# Refining a Nanobody Against a Bacterial Prolyl Isomerase

The target was a peptidyl-prolyl cis-trans isomerase from an unclassified Nitrospira, possibly one domain of a longer protein. Enzymes of this family speed the flipping of the peptide bond that precedes proline.

Target sequence: MSASRMSKLQTHDLAVRRVRVGDTVRVDFLAWSEEGTLVDSSLFGEPLVFTIGQHTVMRGVEKLVIGMTVGESRTEQIPPDLAFGPYRPELSCQVSRSWLEAQGVVPIVGLGLDVRKKNDTLVRMIITGLDRYRVTLDANHRLAGKSIMVQLDLLEIVDYPNSDIHCA

The binder was a nanobody, a single antibody domain that usually grips through three loops, CDR1 to CDR3. Residues of both proteins are numbered sequentially along the chains shown, not by an antibody scheme.

Starting design: QVQLVESGGGLVQAGDSLRLSCAASGRTSSILIMGWFRQAPGKERERVASIIVGDGSTDYADSVKGRFTISRDNAKRTLYLQMNTLKPEDTAVYYCAAAVPFRLTYWGQGTQVTVSS

Modelled complex:
């Protein structure tokens, strides 16, 4: 390949602006569970605006947007480590069904309860299982230990050349 | 694939009402959220209203709250936008949109709404 041909290829590559750490971006997004349930989307509000490296959005989203060009769409499965974290079995416990019913609770899977701990703090727990004798309470995020699917459309790389502060 | 066809636009006077419809066809069972957007001449496309298919919860742009109502007929796979107390600033092309897995949105062709003073 001649030096002139190599120069043209390099010039063409340099014309494409790609997202990198420190950039501020505007994206549309759709996030859903592997079961097909909506997790979140920008369609409820404004496009998501964030700066990569400021940790103001889910880590999986920060990683996904790196290297994108304006107008590009990407879809990836985001593992728990980069989403809502691992499932923590120690945040789940079983209690007596009859004891819970004696407190005036009718146990139903999905019911949320505020449980008062020994140190007088309240912990939000969800009933995730029940049988004749036991009720399972769980303080994990409902997506803990689960991957999610995220699709991003990069709308804009926001350009703040030189500074956004006048007195610098 | 999902196809969206809007209807119900037209020319009306300020204070009038219109009802927009969006018929969805194709593989509609994977739709997670639907919405209405609008684009006035020389302006960016903006969200008007959205509805979550699974639980029916709705959200509205501030400029239309109290005047517009989004609703959906699951059996007919049709999305509606009831627009009451229309103002000249509501003049725009209105688009239906649907979000599904592995594609952020499908868009309709748009329907013109013109509100004269």
């Amino acid at each position: 390949m001649s030096a002139s041909r190599m120069s043209k290829l390099q010039t063409h590559d340099l014309a494409v602006r790609r997202v990198r750490v420190g950039d501020t971006v505007r994206v549309d997004f759709l996030a859903w569970s592997e079961e097909g349930t909506l997790v979140d989307s920008s369609l409820f509000g404004e496009p998501l605006v964030f700066t990569i490296g400021q940790h103001t959005v889910m880590r999986g989203v920060e990683k996904l947007v790196i290297g994108m060009t304006v107008g590009e769409s990407r879809t990836e499965q985001i593992p728990p480590d980069l989403a809502f974290g691992p499932y923590r079995p120690e945040l789940s416990c079983q209690v007596s069904r009859s004891w819970l019913e004696a407190q005036g609770v009718v146990p139903i899977v999905g019911l949320g309860l505020d449980v008062r701990k020994k140190n007088d703090t309240l912990v939000r727990m969800i009933i995730t299982g029940l049988d004749r004798y036991r009720v399972t309470l769980d303080a994990n995020h409902r997506l803990a230990g689960k991957s999610i699917m995220v699709q991003l459309d990069l709308l804009e790389i926001v350009d703040y050349p030189n500074s956004d502060i006048h007195c610098a | 694939q999902v196809q969206l066809v809007e209807s119900g636009g037209g020319l009306v006077q300020a204070g009038d009402s219109l009802r927009l419809s969006c018929a969805a066809s194709g593989r509609t069972s994977s739709i997670l959220i639907m919405g209405w957007f609008r684009q006035a001449p020389g302006k960016e496309r903006e969200r008007v209203a959205s509805i979550i298919v699974g639980d029916g919860s709705t959200d509205y742009a501030d400029s239309v709250k109290g005047r517009f109502t989004i609703s959906r007929d699951n059996a007919k796979r049709t999305l509606y936008l009831q627009m009451n107390t229309l103002k000249p600033e509501d003049t725009a092309v209105y688009y239906c949109a649907a979000a599904v897995p592995f594609r952020l949105t499908y868009w309709g062709q748009g329907t013109q709404v013109t509100v004269s003073s």

Every structure and every binding outcome below was computed; nothing was measured.

In the predicted complex, the binder's CDR1 and CDR2 covered a greasy patch of the target. Leu32 lay against the target's Leu30, Trp32 and Leu38, Ile33 and Ser50 against Phe44, and Ile52 against Leu38. Framework residue Arg47 also touched Phe44 and hydrogen-bonded to its backbone through its side chain. In CDR3, Ala99 met Leu30, Pro101 met Trp32, and Phe102 sat among Trp32, Thr75 and Met149. The backbones of Phe102 and Arg103 hydrogen-bonded to Gln151, while Leu104 rested on Gln151 and Asp153.

Each design below changed the working design, meaning the best one so far.

## 1. S50V

The first substitution, S50V, lay in CDR2, where the small, polar Ser50 touched the target's Phe44.

When S50V was applied, contact with the target was predicted to persist about unchanged, so the working design stayed as it was. Val50 reached Leu43 as well as Phe44, and the binder's Ile33 gained Leu38. Valine probably suited these greasy neighbors, but the extra contacts brought no clear predicted gain.

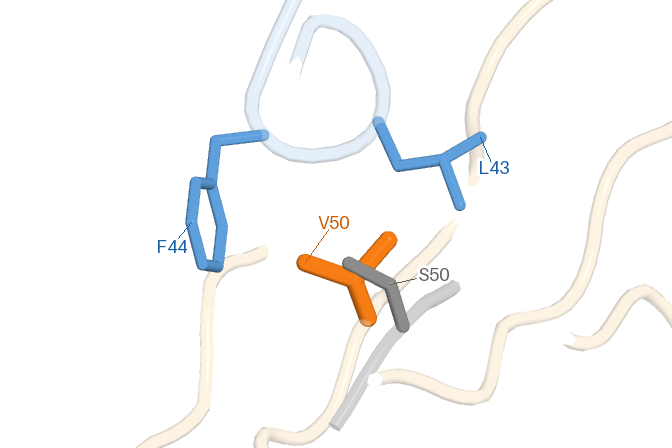
S50V in close-up, with the old side chain in gray, the new one in orange, and the target's Leu43 and Phe44 in blue. These views use one predicted model apiece and draw its polar contacts as dashes; the description keeps to bonds found in a majority of the models.

## 2. I52F

Also in CDR2, Ile52 packed against the target's Leu38. The substitution I52F kept the position greasy but made it larger and aromatic.

Here I52F was examined, and binding to the target was predicted to be greatly diminished. The working design was kept. Phe52 could not be placed reliably in the model. One plausible reading is that the larger ring fitted poorly where isoleucine had sat.

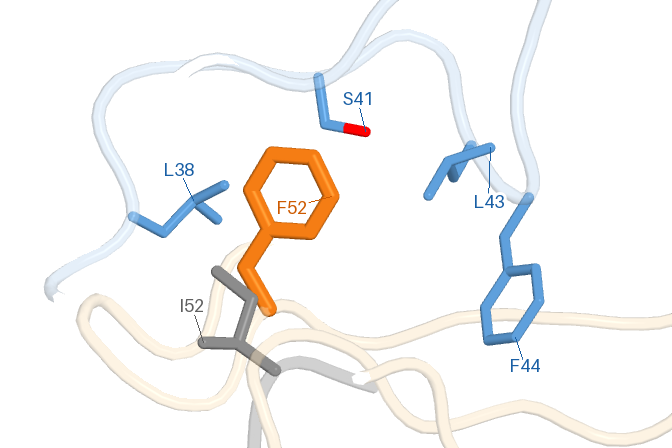
I52F beside the target's Leu38, Ser41, Leu43 and Phe44.

## 3. S50V and R103E

This design paired S50V with R103E in CDR3. Ser50 touched Phe44, and Arg103 hydrogen-bonded to the target's Gln151 through its backbone.

The complex with the S50V and R103E variant was predicted to bind more tightly than the working design, and it became the new one. Val50 again met Leu43 and Phe44, Ile33 gained Leu38 and Ser41, and Leu104 let go of Gln151. Glu103 kept the same backbone hydrogen bond. Since S50V alone had ranked about level, R103E seems to have mattered in this pairing, though the contacts do not show how.

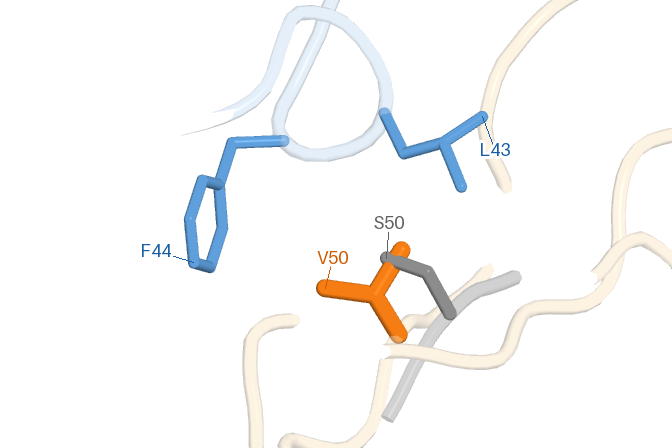
The S50V part of the paired design, beside the target's Leu43 and Phe44.

## 4. A99Y and L104K

Two CDR3 residues changed together. Ala99 packed against the target's Leu30, and Leu104 against Asp153. A99Y introduced a large aromatic side chain, and L104K a long, positively charged one.

The short version for A99Y with L104K: likely much worse binding. The working design was retained. Neither new side chain settled into a dependable position. Tyrosine's bulk may have been hard to house in place of alanine, but the pair does not reveal which substitution did the harm.

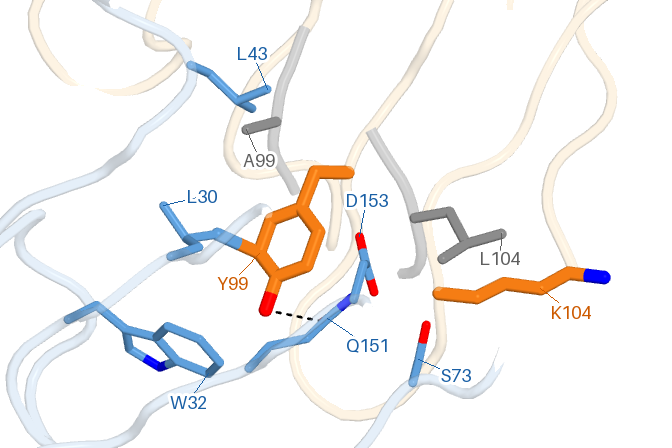
A99Y and L104K near the target's Leu30, Trp32, Leu43, Ser73, Gln151 and Asp153.

## 5. F102M

Phe102, in CDR3, packed against the target's Trp32, Thr75 and Met149, and its backbone hydrogen-bonded to Gln151. F102M replaced the aromatic ring with a flexible, still greasy chain.

For F102M, the binder was predicted to be far looser than the working design, which therefore did not change. Met102 kept Trp32, Thr75 and the backbone hydrogen bond but lost Met149. The loss of the aromatic ring probably left this part of the target less well filled.

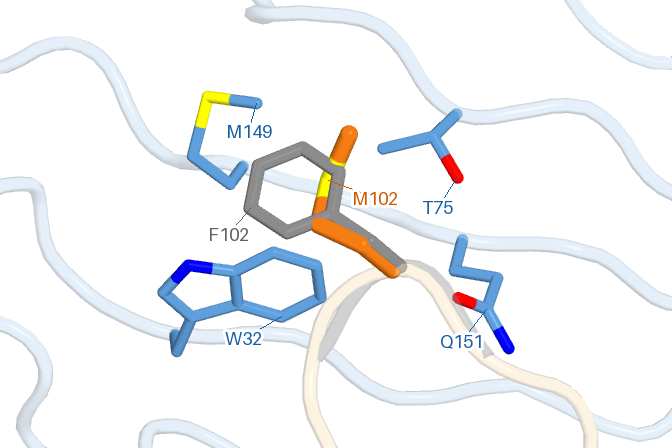
F102M among the target's Trp32, Thr75, Met149 and Gln151.

## 6. P101I and E103Q

In CDR3, Pro101 packed against the target's Trp32, while Glu103 used its backbone to hydrogen-bond to Gln151. P101I exchanged a rigid residue for a branched greasy one, and E103Q removed a negative charge.

With P101I and E103Q applied, contact with the target was expected to weaken greatly. Neither was carried forward. Both new residues lost a trustworthy placement. Isoleucine lacks proline's ring, which may have left the loop less well held, but the two effects could not be separated here.

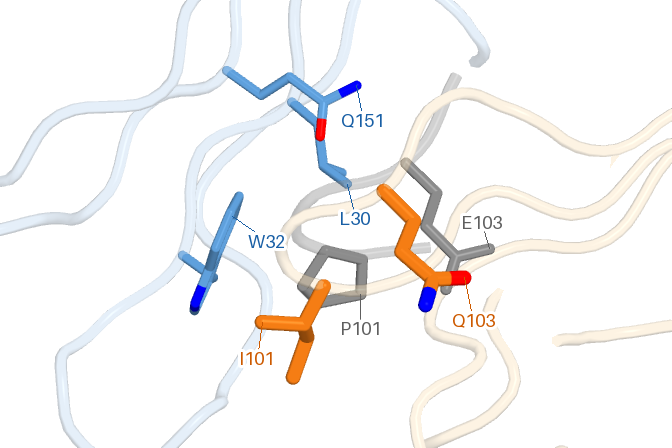
P101I and E103Q beside the target's Leu30, Trp32 and Gln151.

## 7. P101W

P101W put a large aromatic side chain where Pro101 had packed against the target's Trp32.

Here P101W was examined alone, and binding was predicted to be strongly diminished, leaving the working design in place. The model gave Trp101 no reliable position. Tryptophan's size was probably a poor match for a site that had held compact proline.

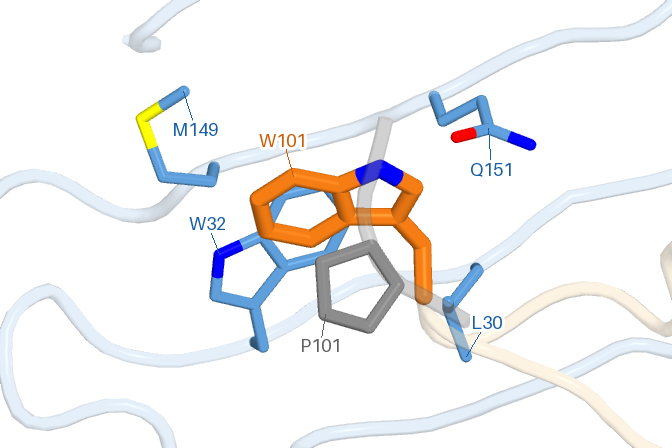
P101W laid onto the earlier design's pose, near the target's Leu30, Trp32, Met149 and Gln151.

## 8. P101I

P101I was then made without a partner, again replacing the proline that lay on the target's Trp32.

The complex with the P101I variant was predicted to bind less tightly than the working design, which stood. Ile101 still packed against Trp32, so greasy contact alone did not preserve binding; proline's rigidity may have helped. The drop was smaller than when E103Q came along, which suggests that glutamine added to the harm in that pairing.

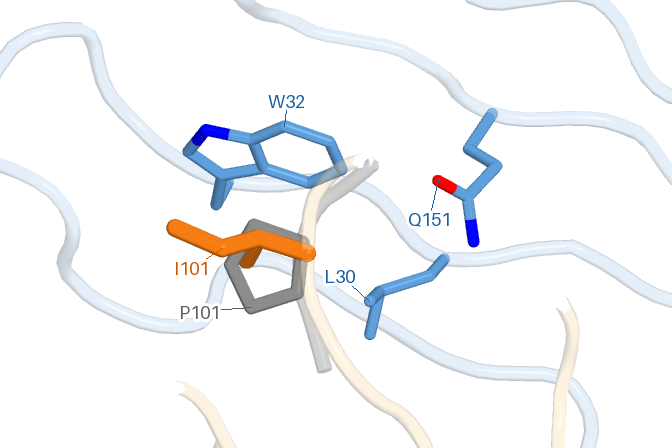
P101I beside the target's Leu30, Trp32 and Gln151.

## 9. D59E

Asp59, at the edge of CDR2, made only marginal contact with the target's Phe44. D59E kept the negative charge and lengthened the side chain.

The short version for D59E: likely much worse binding. The substitution was dropped. Glu59 held no lasting contact with the target, Ile33 lost Ser41, and Thr105 lost Leu43. The greater length may have disturbed the surroundings, but these modest losses do not fully explain so large a predicted fall.

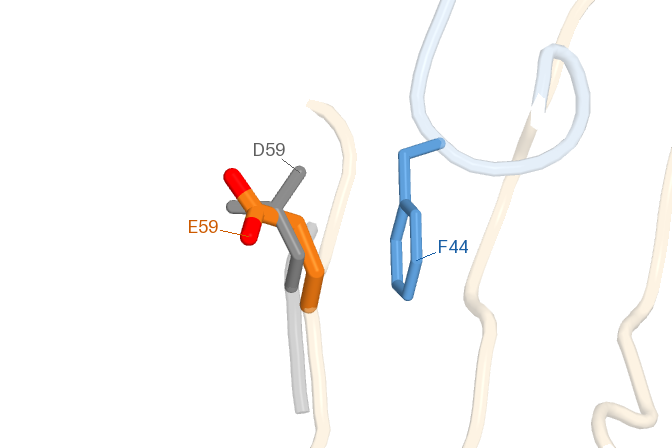
D59E near the target's Phe44.

## 10. F102Y and E103D

F102Y added a hydroxyl to the ring packed among the target's Trp32, Thr75 and Met149. E103D shortened the acidic side chain at the neighboring position. Both residues hydrogen-bonded to Gln151 through their backbones.

For F102Y with E103D, the binder was predicted to be about on par with the working design, and neither change was adopted. Tyr102 and Asp103 kept all the contacts of the residues they replaced. Elsewhere, Arg47 gained Gly45, Ala97 gained Leu43, and Leu104 lost Asp153. Tyrosine probably served because it preserved the aromatic ring.

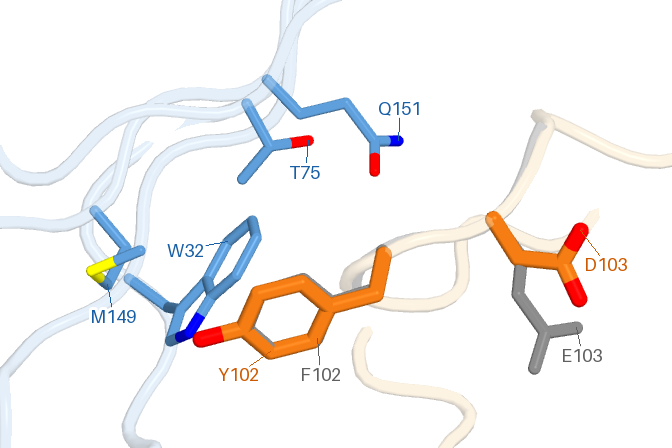
F102Y and E103D beside the target's Trp32, Thr75, Met149 and Gln151.

## 11. V50G

V50G stripped the side chain from the CDR2 residue that packed against the target's Leu43 and Phe44.

When V50G was applied, contact with the target was predicted to weaken greatly, and Val50 remained in the working design. Gly50 had no dependable placement. With no side chain, glycine could not cover the greasy patch, which likely contributed to the loss.

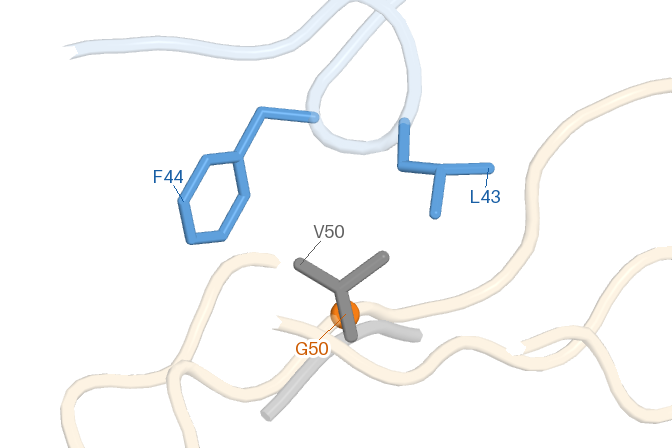
V50G beside the target's Leu43 and Phe44.

## 12. E103D and L104V

E103D returned, now with L104V. Glu103 hydrogen-bonded to the target's Gln151 through its backbone, and Leu104 packed against Asp153. Both substitutions shortened a side chain while keeping its character.

Here E103D and L104V were examined together, and binding was predicted to be enhanced. Both entered the working design. Asp103's backbone now hydrogen-bonded to Ser73 as well as Gln151, Val104 kept Asp153, Val100 gained a backbone hydrogen bond to Gln151, and Ala97 reached Leu43. The smaller side chains may have let the loop sit closer, but the credit cannot be divided.

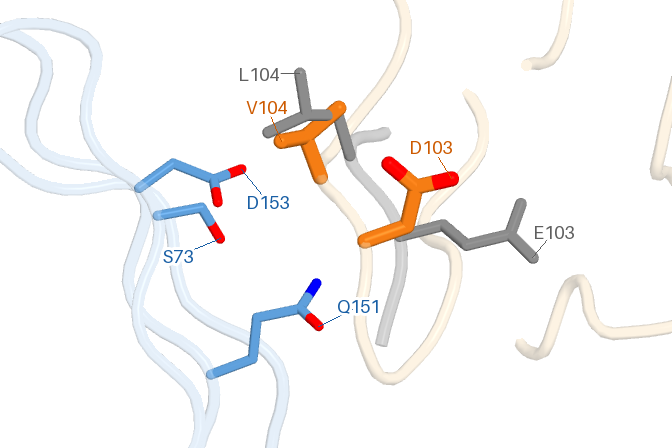
E103D and L104V near the target's Ser73, Gln151 and Asp153.

## 13. V104R

V104R replaced the small, greasy residue packed against the target's Asp153 with a long, positively charged one.

The complex with the V104R variant was predicted to bind more tightly than the working design, and Arg104 was carried forward. Its side chain hydrogen-bonded to the backbone of Gly71 and packed against Ser73, in place of the contact with Asp153. Arginine's long polar side chain probably helped by making a hydrogen bond that valine's cannot.

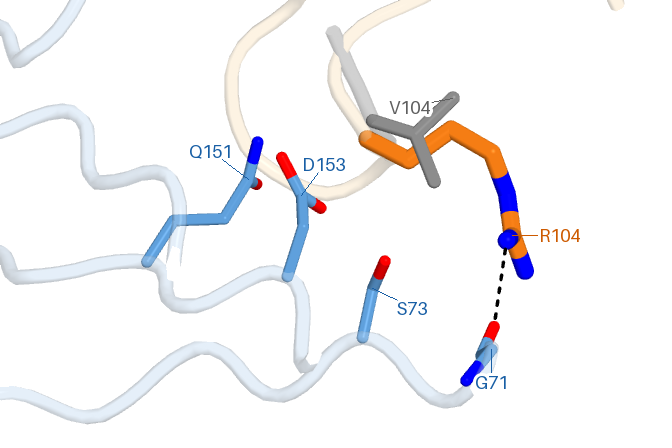
V104R beside the target's Gly71, Ser73, Gln151 and Asp153.

## 14. P101M and T105K

In the working design, Pro101 packed against the target's Leu30 and Trp32. Thr105 touched Leu43 and hydrogen-bonded to Asp153 through both backbone and side chain. P101M brought a flexible chain, and T105K a long, positively charged one.

The short version for P101M with T105K: likely much worse binding. The working design held. Met101 met Trp32 and Gly36 but lost Leu30. Lys105 formed a salt bridge with Asp28 and kept Leu43, yet both hydrogen bonds to Asp153 disappeared, as did Arg104's contacts with Gly71 and Ser73. The new salt bridge probably did not repay those losses, though the pair leaves the blame shared.

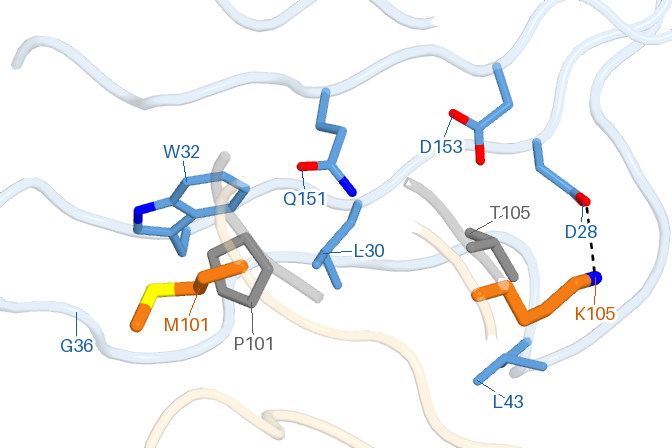
P101M and T105K among the target's Asp28, Leu30, Trp32, Gly36, Leu43, Gln151 and Asp153.

## 15. V50W and P101I

V50W enlarged the residue lying on the target's Leu43 and Phe44, while P101I again replaced the proline on Leu30 and Trp32.

For V50W with P101I, the binder was predicted to be looser than the working design, so neither was kept. Trp50 held Phe44 but not Leu43, Ile101 held Trp32 but not Leu30, and Leu32 lost Trp32. Tryptophan may have been too bulky for its site, but P101I had already ranked worse alone, so V50W's share is unclear.

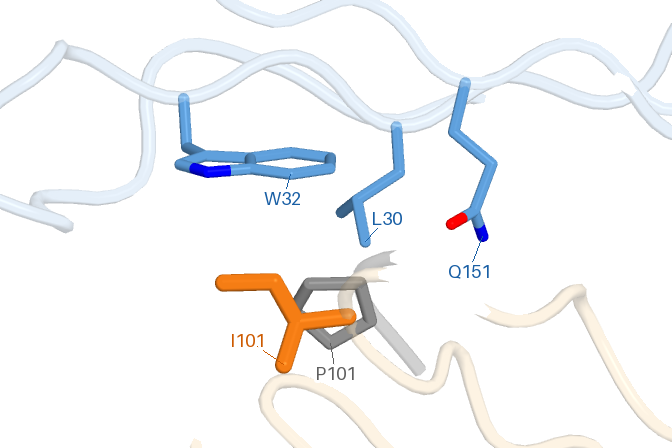
P101I from this paired design, beside the target's Leu30, Trp32 and Gln151.

## The final design

The best design was the one reached with V104R. It carried S50V, R103D and L104R relative to the start, and was predicted to bind far more tightly than the starting design.

Final design: QVQLVESGGGLVQAGDSLRLSCAASGRTSSILIMGWFRQAPGKERERVAVIIVGDGSTDYADSVKGRFTISRDNAKRTLYLQMNTLKPEDTAVYYCAAAVPFDRTYWGQGTQVTVSS

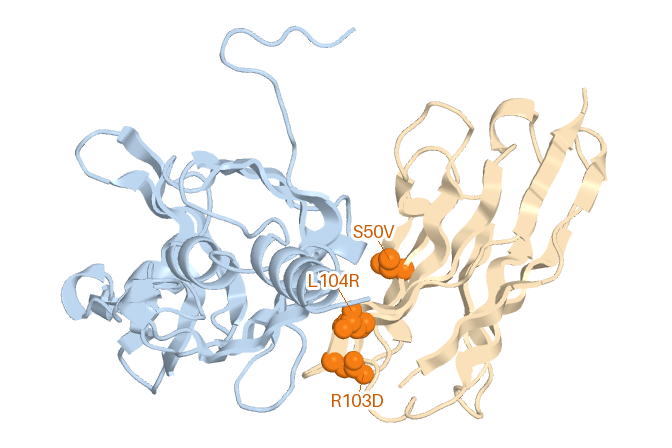
The whole final complex, with the target in pale blue, the binder in pale orange, and the side chains that differ from the start as orange spheres.

## What this target wants from a binder

The predictions favor a greasy CDR1 and CDR2 surface over the target's Leu38, Leu43 and Phe44. At position 50, a small side chain served: serine and valine ranked about level at the outset, while glycine did far worse. Tryptophan there remains doubtful. Position 52 favored isoleucine over phenylalanine, and position 59 favored aspartate over glutamate for reasons the contacts leave open. Leu32, Ile33 and Arg47 made contacts throughout the starting and final interfaces but were never varied.

In CDR3, the predictions favor proline at 101, against Leu30 and Trp32; isoleucine and tryptophan each ranked worse alone. Position 102 favored an aromatic ring among Trp32, Thr75 and Met149, with methionine a poor substitute. Position 103 held Gln151 through its backbone, and acidic side chains appeared in both improved designs that changed it, though always with a partner. At 104, arginine outranked valine by reaching Gly71 and Ser73; lysine's failure came alongside A99Y, so it remains unresolved. Keeping alanine at 99 and threonine at 105 is the cautious choice, since their replacements were tried only in failing pairs. Above all, the predictions warn against adding bulk to the greasy contacts, or trading established hydrogen bonds for a single new charge pair.